Residue replacements in an antibody Fv against a polymerase beta nucleotidyltransferase domain protein

The target is a polymerase beta nucleotidyltransferase domain-containing protein from Alteromonadales.

Target sequence: MEMNRALKNEFDNTGLEADTIELLRLTFSKLPSVKRVVLYGSRAKGTHKLGSDIDITVELEDASQGSLATLFRIQEAIEDLDLIYKFDISLKNDIQNDTLIHHIERVGKTIYQRAPS

Starting Fv, with heavy (HC) and light (LC) chains each numbered sequentially: VH: DVQLQESGPSLVKPSQTLSLTCSVTGDTIRRNFWSWIRKFPGNRLEYMGYVRYNGNTFYNPSLKSRISITRDTSKNQYYLDLNSVTTEDTATYYCANLRKGYWGQGTLVTVSA VL: DIVLTQSPATLSVTPGNSVSLSCRASQSIGDALHWYQQKSHESPRLLIKYASTRVSGIPSRFSGSGSGTDFTLSINSVETEDFGMYFCQQFWNNPQTFGGGTKLEIK

This is the structural model for those sequences.
């Protein structure tokens, strides 16, 4: 109840419903390699148009181990949700463009964060 | 109901560029990873590379930067260019989406003088 | 590159018997391994994804097991349509790689 309302407030201008955010969080929680998932781009800024992609970047617990396999798992898991959205999924460690890194840091909204062990 | 089909020349001369087209029906190349794989005589498979829906590529370093994989989303096609071929590039070439298990039928390309 | 070593290279079996095919990775790849069947003049057919998950439409006599470095494809009660080549493929890291294959042939 409180969690769902907090998600609605944080993601109000993204075009993503709280139920969709909760479904994504549950999905990422089942992928042990995933540390953090950040929404960026037009949806994070609230400037998206109808049909805009959902731009997310994924931080892994260890980017040197199985990063391609993890990306495949993420893409398959999101497809299995059968959502109407188009996702643009990247690994944070693969981003080398400093402007994009700063954009994510400035406007990014954390969808999922794994609790420390 | 997803089909991948390779097309292009079956014979290429040494030092030329091998160019192939993969035509995809039943799914869109604006999503996922779209790969090229080749099978040498003697049944050895080599992963060549992919292009992603967003245009990002990976190329196997074993190809020494001779490879280019491009796409045309309006035609739902993606392409292989392999430069400076030798007879050692003779193989059956497949387009594939390995994550989904989609493979083309394969096309034999012979590199010979 | 991650090397996949398949054994045996050739396996002769009488239909009705069961077999196990081995794939060993040069480093741990978790469960990031697929199994393919390829018959003569056909494209590869995905049988097992993520080491143990049978793809929809694949007969239940096919099963996969293992994780880390040692993987097994099992075929219970081999049928005549099962003869052909079997490859493992890893997708742990780029570049993806394939094993050398096991030929399953009639005894």
């Amino acid at each position: 109840m409180e969690m769902n309302r907090a998600l609605k407030n944080e993601f109000d201008n993204t075009g993503l419903e709280a139920d969709t955010i909760e479904l994504l969080r549950l999905t990422f929680s089942k992928l042990p390699s995933v540390k953090r998932v950040v929404l960026y781009g037009s949806r994070a800024k609230g400037t998206h148009k109808l049909g805009s992609d959902i731009d997310i970047t994924v931080e892994l617990e260890d980017a040197s181990q199985g990063s391609l396999a993890t990306l495949f798992r993420i893409q398959e898991a999101i497809e299995d949700l059968d959502l109407i959205y188009k996702f643009d999924i990247s690994l944070k460690n693969d981003i080398q463009n400093d402007t994009l890194i700063h954009h994510i840091e400035r406007v990014g909204k954390t969808i999922y964060q794994r609790a420390p062990s | 109901d997803v089909q991948l089909q390779e097309s292009g020349p079956s014979l290429v001369k040494p030092s030329q560029t091998l160019s192939l087209t993969c035509s995809v029906t039943g799914d869109t190349i604006r999503r996922n990873f779209w790969s090229w794989i080749r099978k040498f005589p003697g049944n050895r498979l080599e992963y060549m590379g992919y292009v992603r829906y967003n245009g990002n590529t990976f190329y196997n370093p074993s190809l020494k930067s001779r490879i280019s994989i491009t796409r045309d989303t309006s035609k739902n096609q993606y392409y292989l260019d392999l430069n400076s071929v030798t007879t050692e590039d003779t193989a059956t070439y497949y387009c594939a989406n390995l994550r989904k298990g989609y493979w083309g039928q394969g096309t034999l390309v012979t590199v010979s003088a | 590159d991650i090397v996949l070593t398949q054994s045996p290279a050739t396996l002769s079996v009488t239909p009705g018997n069961s077999v196990s095919l081995s794939c060993r990775a040069s480093q741990s790849i978790g469960d990031a391994l697929h199994w393919y069947q390829q018959k003569s003049h056909e494209s590869p057919r995905l049988l097992i994804k993520y080491a143990s998950t049978r793809v929809s439409g694949i007969p239940s006599r096919f099963s996969g097991s293992g994780s880390g470095t040692d993987f097994t494809l099992s075929i219970n009660s081999v049928e005549t349509e099962d003869f052909g080549m079997y490859f493992c493929q890893q997708f742990w890291n780029n570049p993806q790689t394939f094993g050398g294959g096991t030929k399953l042939e009639i005894k």

All structures, and all verdicts on whether binding rises, falls or holds, come from computation rather than measurement.

The first step combines HC F33L, HC R99D and LC F91N. In the starting template, HC Phe33 rests against target Leu71 and Phe72, HC Arg99 touches Phe72 and Gln75 and pairs with Glu79, and LC Phe91 covers Ala69 and Phe72. Predicted binding is reduced. All three new side chains pack only against Phe72. Likely costs are the smaller hydrophobic contact and an aspartate placed near acidic Glu79.

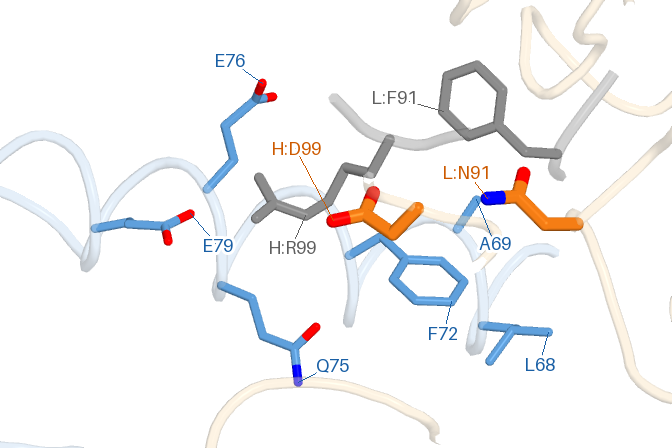
LC F91N and HC R99D near target Ala69, Phe72 and Glu79, with old side chains gray, new ones orange and target residues blue. Throughout, dashed lines are the polar contacts of just the one model drawn; a bond that most other predictions lack is treated as absent in the text.

The next step makes HC F33N, N54R and R99M. HC Phe33 and Arg99 flank target Phe72, while HC Asn54 grazes Asp88. The variant ranks far worse. HC Arg54 gains a salt bridge to Asp55, but Met99 cannot pair with Glu79, and Asn33 hardly reaches the target. A small polar residue is probably a poor partner for Leu71 and Phe72.

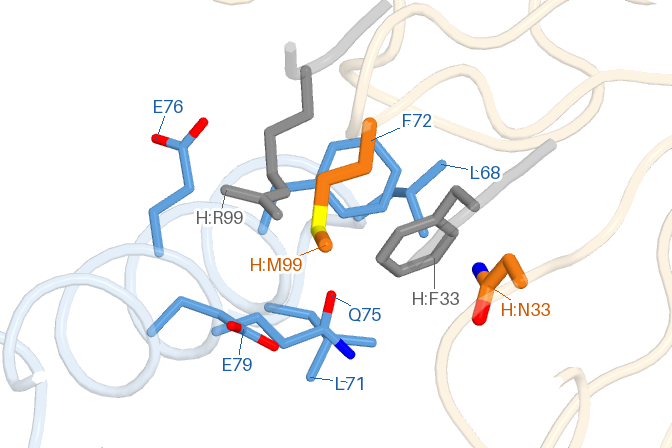
HC R99M and F33N near target Leu71, Phe72, Gln75 and Glu79.

HC N54R is then tried with HC I29R and R31W, at positions that have no lasting target contact. Predicted binding is improved, and this variant becomes the template. HC Arg54 forms salt bridges with target Asp53, Asp55 and Asp88, while HC Arg29 and Trp31 only brush Lys86 and Glu79, respectively. HC Arg30 and Arg52 newly pair with Asp82 and Asp88. Better charge matching is a plausible cause, though no single replacement can be credited.

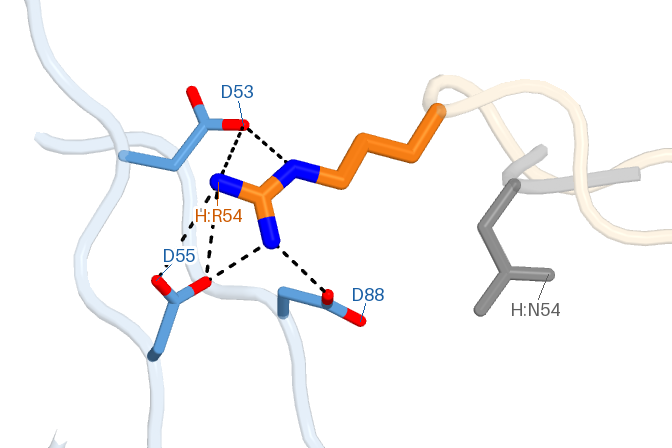
HC N54R beside target Asp53, Asp55 and Asp88.

HC R54N and R99L follow, removing one arginine from the target's aspartate cluster and another from Phe72, Gln75 and Glu79. The design is expected to be a stronger binder, and both replacements are carried forward. HC Asn54 hydrogen-bonds to Asp88, and HC Leu99 lies against Phe72, Gln75 and Glu76. Since salt bridges are lost, the gain may come from leucine fitting this helical surface. Buried nonpolar area can outweigh ion pairs, which must compete with water.

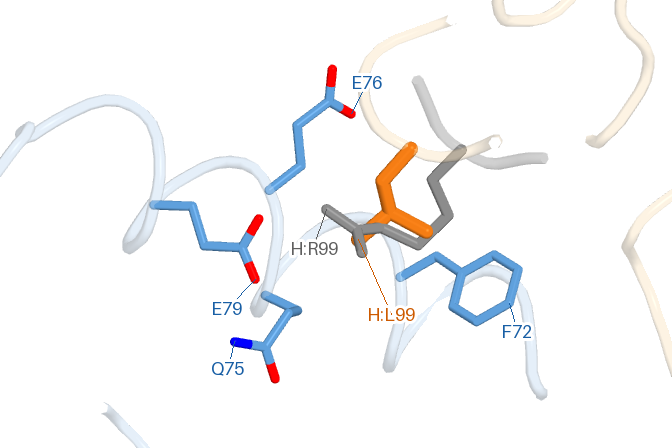
HC R99L among target Phe72, Gln75, Glu76 and Glu79.

The following step pairs HC K100L with LC Y50K. HC Lys100 touches target Glu79 and forms a salt bridge with Asp80, while LC Tyr50 leans on Arg73 and hydrogen-bonds to Glu76. The result is inferior by the score. LC Lys50 pairs with Glu76 but gives up Arg73, and HC Leu100 only skims Glu79. Losing either the positive charge or the ring could be responsible.

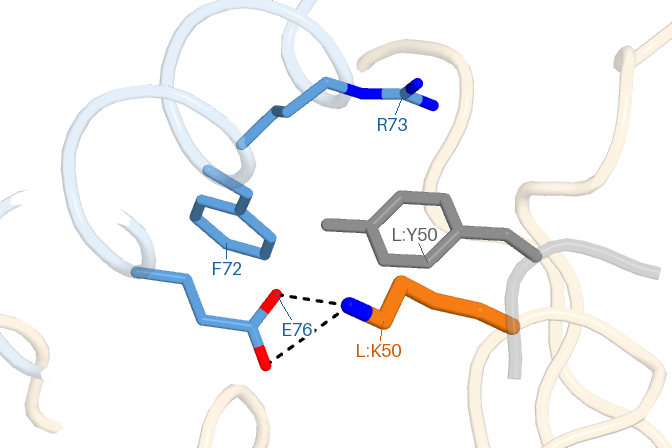
LC Y50K near target Phe72, Arg73 and Glu76.

HC N32T, HC F33Y and LC F91L come next. HC Asn32 contacts target Gln75 and Glu79, HC Phe33 touches Leu71, Phe72 and Gln75, and LC Phe91 meets Ala69 and Phe72. Predicted binding is essentially unchanged, so the template stays. HC Thr32 adds hydrogen bonds to Gln75 and Glu79, while HC Tyr33 loses Leu71 and LC Leu91 loses Phe72. Gains and losses may cancel, and tyrosine preserves an aromatic ring against Phe72.

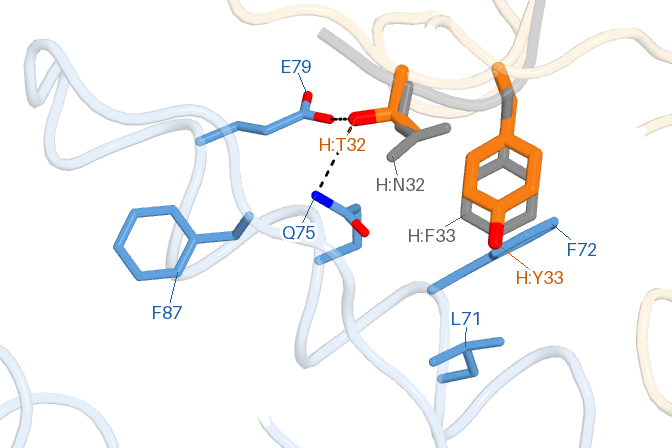
HC N32T and F33Y near target Leu71, Phe72, Gln75 and Glu79.

In the step with LC A32R and Y50F, the alanine is scarcely in contact with target Ala69, and the tyrosine engages Arg73 and Glu76. The variant is predicted to bind much more weakly. LC Arg32 presses against Ala69, LC Phe50 has no persistent contact, and HC Lys100 loses its salt bridge to Asp80. Phenylalanine lacks the hydroxyl that bonds to Glu76, but a bulky arginine near Arg73 may also disturb the fit.

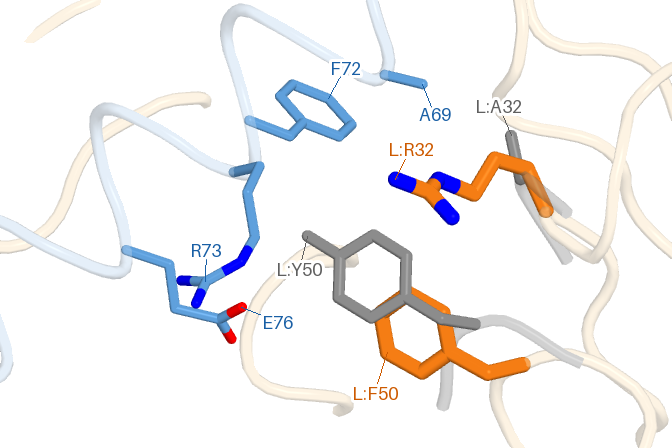
LC Y50F and A32R near target Ala69, Arg73 and Glu76.

HC N54S and LC F91L alter the asparagine bonded to target Asp88 and the ring over Ala69 and Phe72. The design ranks about level with the template, which is retained. HC Ser54 keeps the hydrogen bond. LC Leu91 loses Phe72 but keeps its backbone hydrogen bond to Ala69, which may explain the tolerance, since that bond needs no particular side chain.

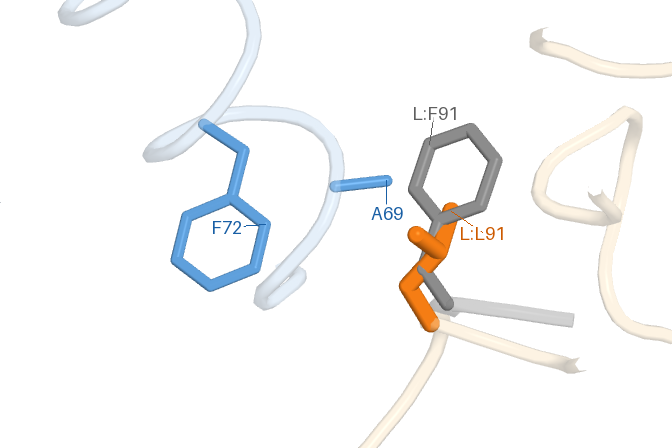
LC F91L beside target Ala69 and Phe72.

Next, HC N54E and K100R replace the asparagine at target Asp88 and the lysine that touches Glu79 and pairs with Asp80. The variant is superior by the score and becomes the template. HC Arg100 forms salt bridges with both Glu79 and Asp80, and HC Trp31 settles against Glu79. HC Glu54 puts a negative charge beside Asp88, normally a liability, so the likelier benefit is the broad guanidinium group spanning neighboring carboxylates.

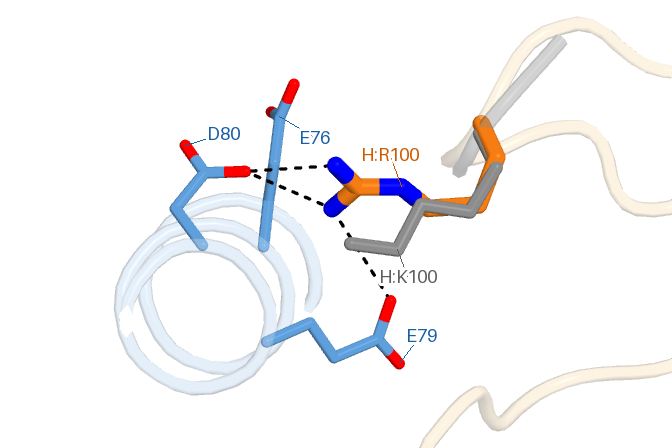
HC K100R near target Glu76, Glu79 and Asp80.

HC F33M and LC F91L then replace both rings that meet target Phe72, the first also touching Leu71 and Gln75 and the second Ala69. Predicted binding is reduced. LC Leu91 preserves its predecessor's contacts here, whereas HC Met33 keeps only Phe72. Because LC F91L was tolerated in other combinations, losing the ring at HC 33 is the more probable cause.

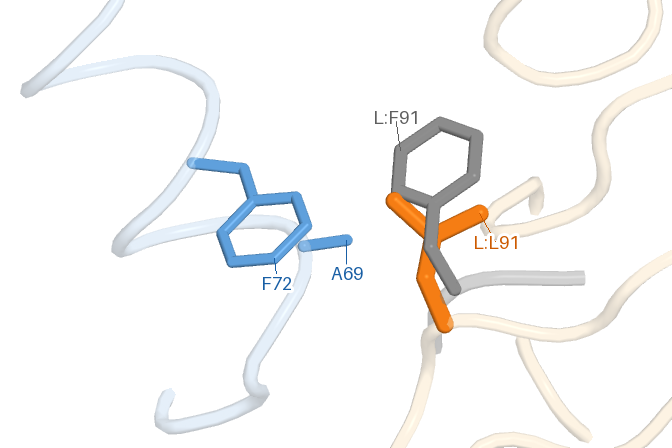
LC F91L with target Ala69 and Phe72.

Another step combines HC N32S, HC L99I and LC F91V. HC Asn32 contacts target Gln75 and Glu79, HC Leu99 lies on Phe72 and Gln75, and LC Phe91 covers Ala69 and Phe72. The ranking hardly moves, and the template is kept. HC Ser32 retains the backbone hydrogen bond to Glu79, and HC Ile99 and LC Val91 maintain the packing, so these sites appear to accept conservative substitutes. LC Tyr50 loses its bond to Glu76 without an evident net cost.

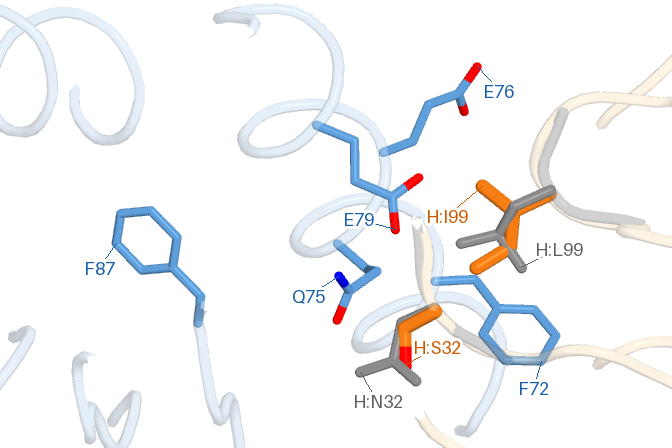
HC L99I and N32S near target Phe72, Gln75 and Glu79.

HC R100F is tested with LC F91I and N94L. The arginine bridges target Glu79 and Asp80, the phenylalanine touches Ala69 and Phe72, and the asparagine lies at the edge of Leu68. This design is expected to be a weaker binder. LC Leu94 gains packing against Leu68, LC Ile91 loses Phe72, and HC Phe100 touches Glu79 without any ion pairing. As with leucine at HC 100, the missing charge is a likely cause.

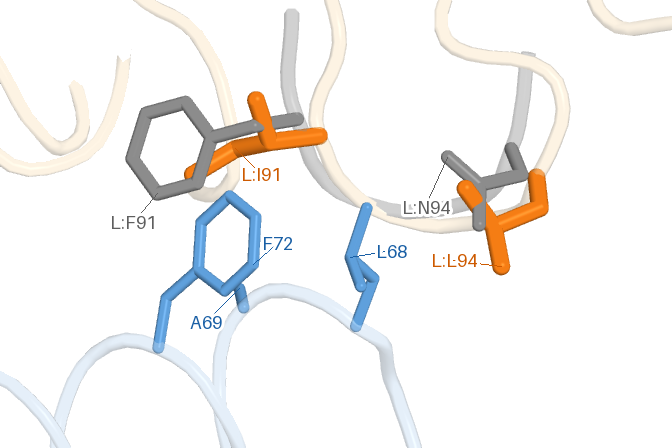
LC F91I and N94L near target Leu68, Ala69 and Phe72.

HC R30W and L99W follow. HC Arg30 pairs with target Asp82, hydrogen-bonds to the Leu83 backbone and lies along Leu83 and Ile84, while HC Leu99 covers Phe72 and Gln75. Predicted binding is greatly reduced. HC Trp30 shifts to Tyr85 and Lys86, and HC Trp99 to Glu76 and Glu79. HC Trp31, Asn32 and Arg100 all lose contact of some kind with Glu79, suggesting that the added bulk displaces neighboring residues.

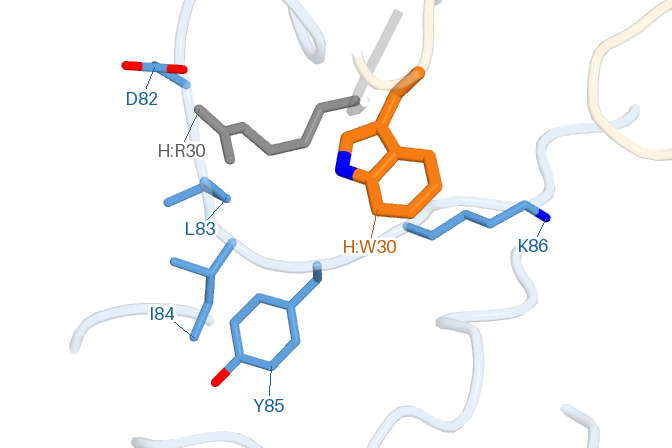
HC R30W beside the target loop from Asp82 to Tyr85, with Lys86.

HC E54N and LC G30S change the glutamate beside target Asp88 and a glycine with no stable contact. Predicted binding is about the same, and neither is adopted. HC Asn54 regains its hydrogen bond to Asp88, while LC Ser30 stays clear of the target. This near-reversion points to HC K100R as the source of the gain it shared with N54E.

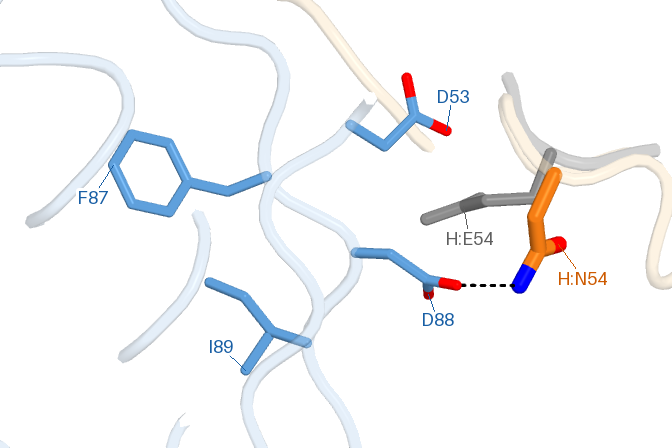
HC E54N near target Asp53, Phe87, Asp88 and Ile89.

HC R30L and LC N93Y replace the arginine along target Asp82, Leu83 and Ile84 and an asparagine that only brushes Ser67 and Leu68. The variant ranks alongside the template, which stands. HC Leu30 moves to Lys86, and LC Tyr93 rests on Ser67. New hydrogen bonds from HC Arg29 and Tyr53 to the backbones of Ile84 and Phe87 may compensate. HC Arg30 thus seems dispensable, casting more suspicion on HC L99W in the double-tryptophan variant.

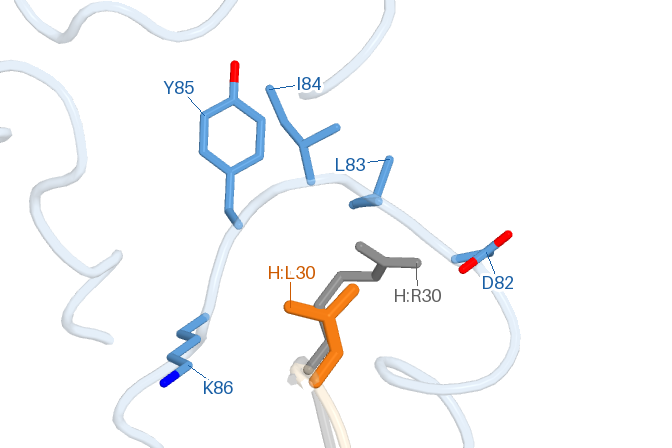
HC R30L near target Asp82, Leu83, Ile84 and Lys86.

HC W31N and LC N94S change a tryptophan lying against target Glu79 and an asparagine in faint contact with Leu68. Predicted binding is again unchanged, leaving the template in place. HC Asn31 hydrogen-bonds to Glu79, apparently a fair exchange for the ring's packing, and LC Ser94 remains marginal.

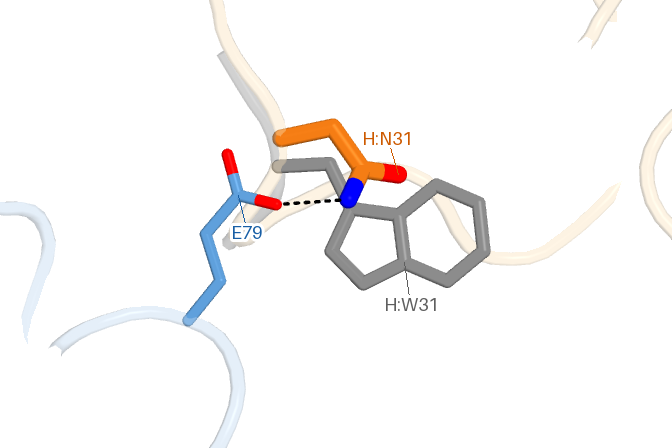
HC W31N beside target Glu79.

The best design carries HC I29R, R31W, N54E, R99L and K100R. It ranks far better than the start, and its interface is predicted with confidence.

Final sequence: VH: DVQLQESGPSLVKPSQTLSLTCSVTGDTRRWNFWSWIRKFPGNRLEYMGYVRYEGNTFYNPSLKSRISITRDTSKNQYYLDLNSVTTEDTATYYCANLLRGYWGQGTLVTVSA VL: DIVLTQSPATLSVTPGNSVSLSCRASQSIGDALHWYQQKSHESPRLLIKYASTRVSGIPSRFSGSGSGTDFTLSINSVETEDFGMYFCQQFWNNPQTFGGGTKLEIK

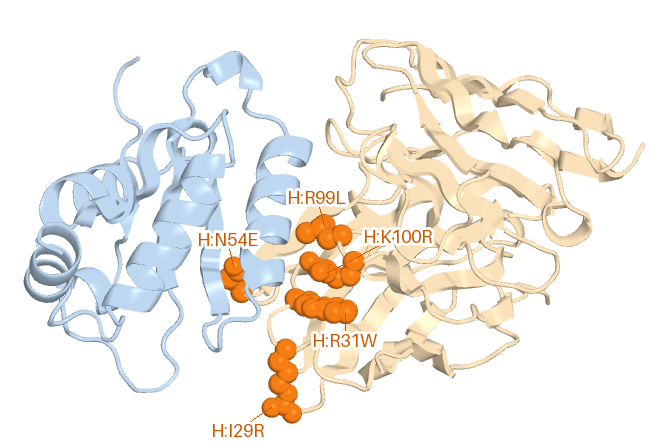
The final complex, with the target pale blue, the binder pale orange and side chains that differ from the start as orange spheres.

The predictions favor a binder that surrounds target Phe72 with hydrophobic side chains: an aromatic ring at HC 33, leucine or isoleucine at HC 99, and phenylalanine, leucine or valine at LC 91, whose backbone bonds to Ala69. Around this core they favor complementary charge, especially arginine at HC 100 facing Glu79 and Asp80. LC Tyr50 is best kept against Arg73 and Glu76. LC Asp31 and Lys49 pair with those same residues, and HC Arg52 binds Asp88 and the Ile89 backbone, although these three positions were never varied. HC 30, 31, 32 and 54 appear more permissive.

The changes to avoid, as inferred from combined replacements, are nonaromatic residues at HC 33, aspartate or tryptophan at HC 99, uncharged residues at HC 100, and replacing LC Tyr50, particularly with added bulk at LC 32. Extra salt bridges alone do not ensure better predicted binding, and they appear most useful when the packing around Phe72 is intact.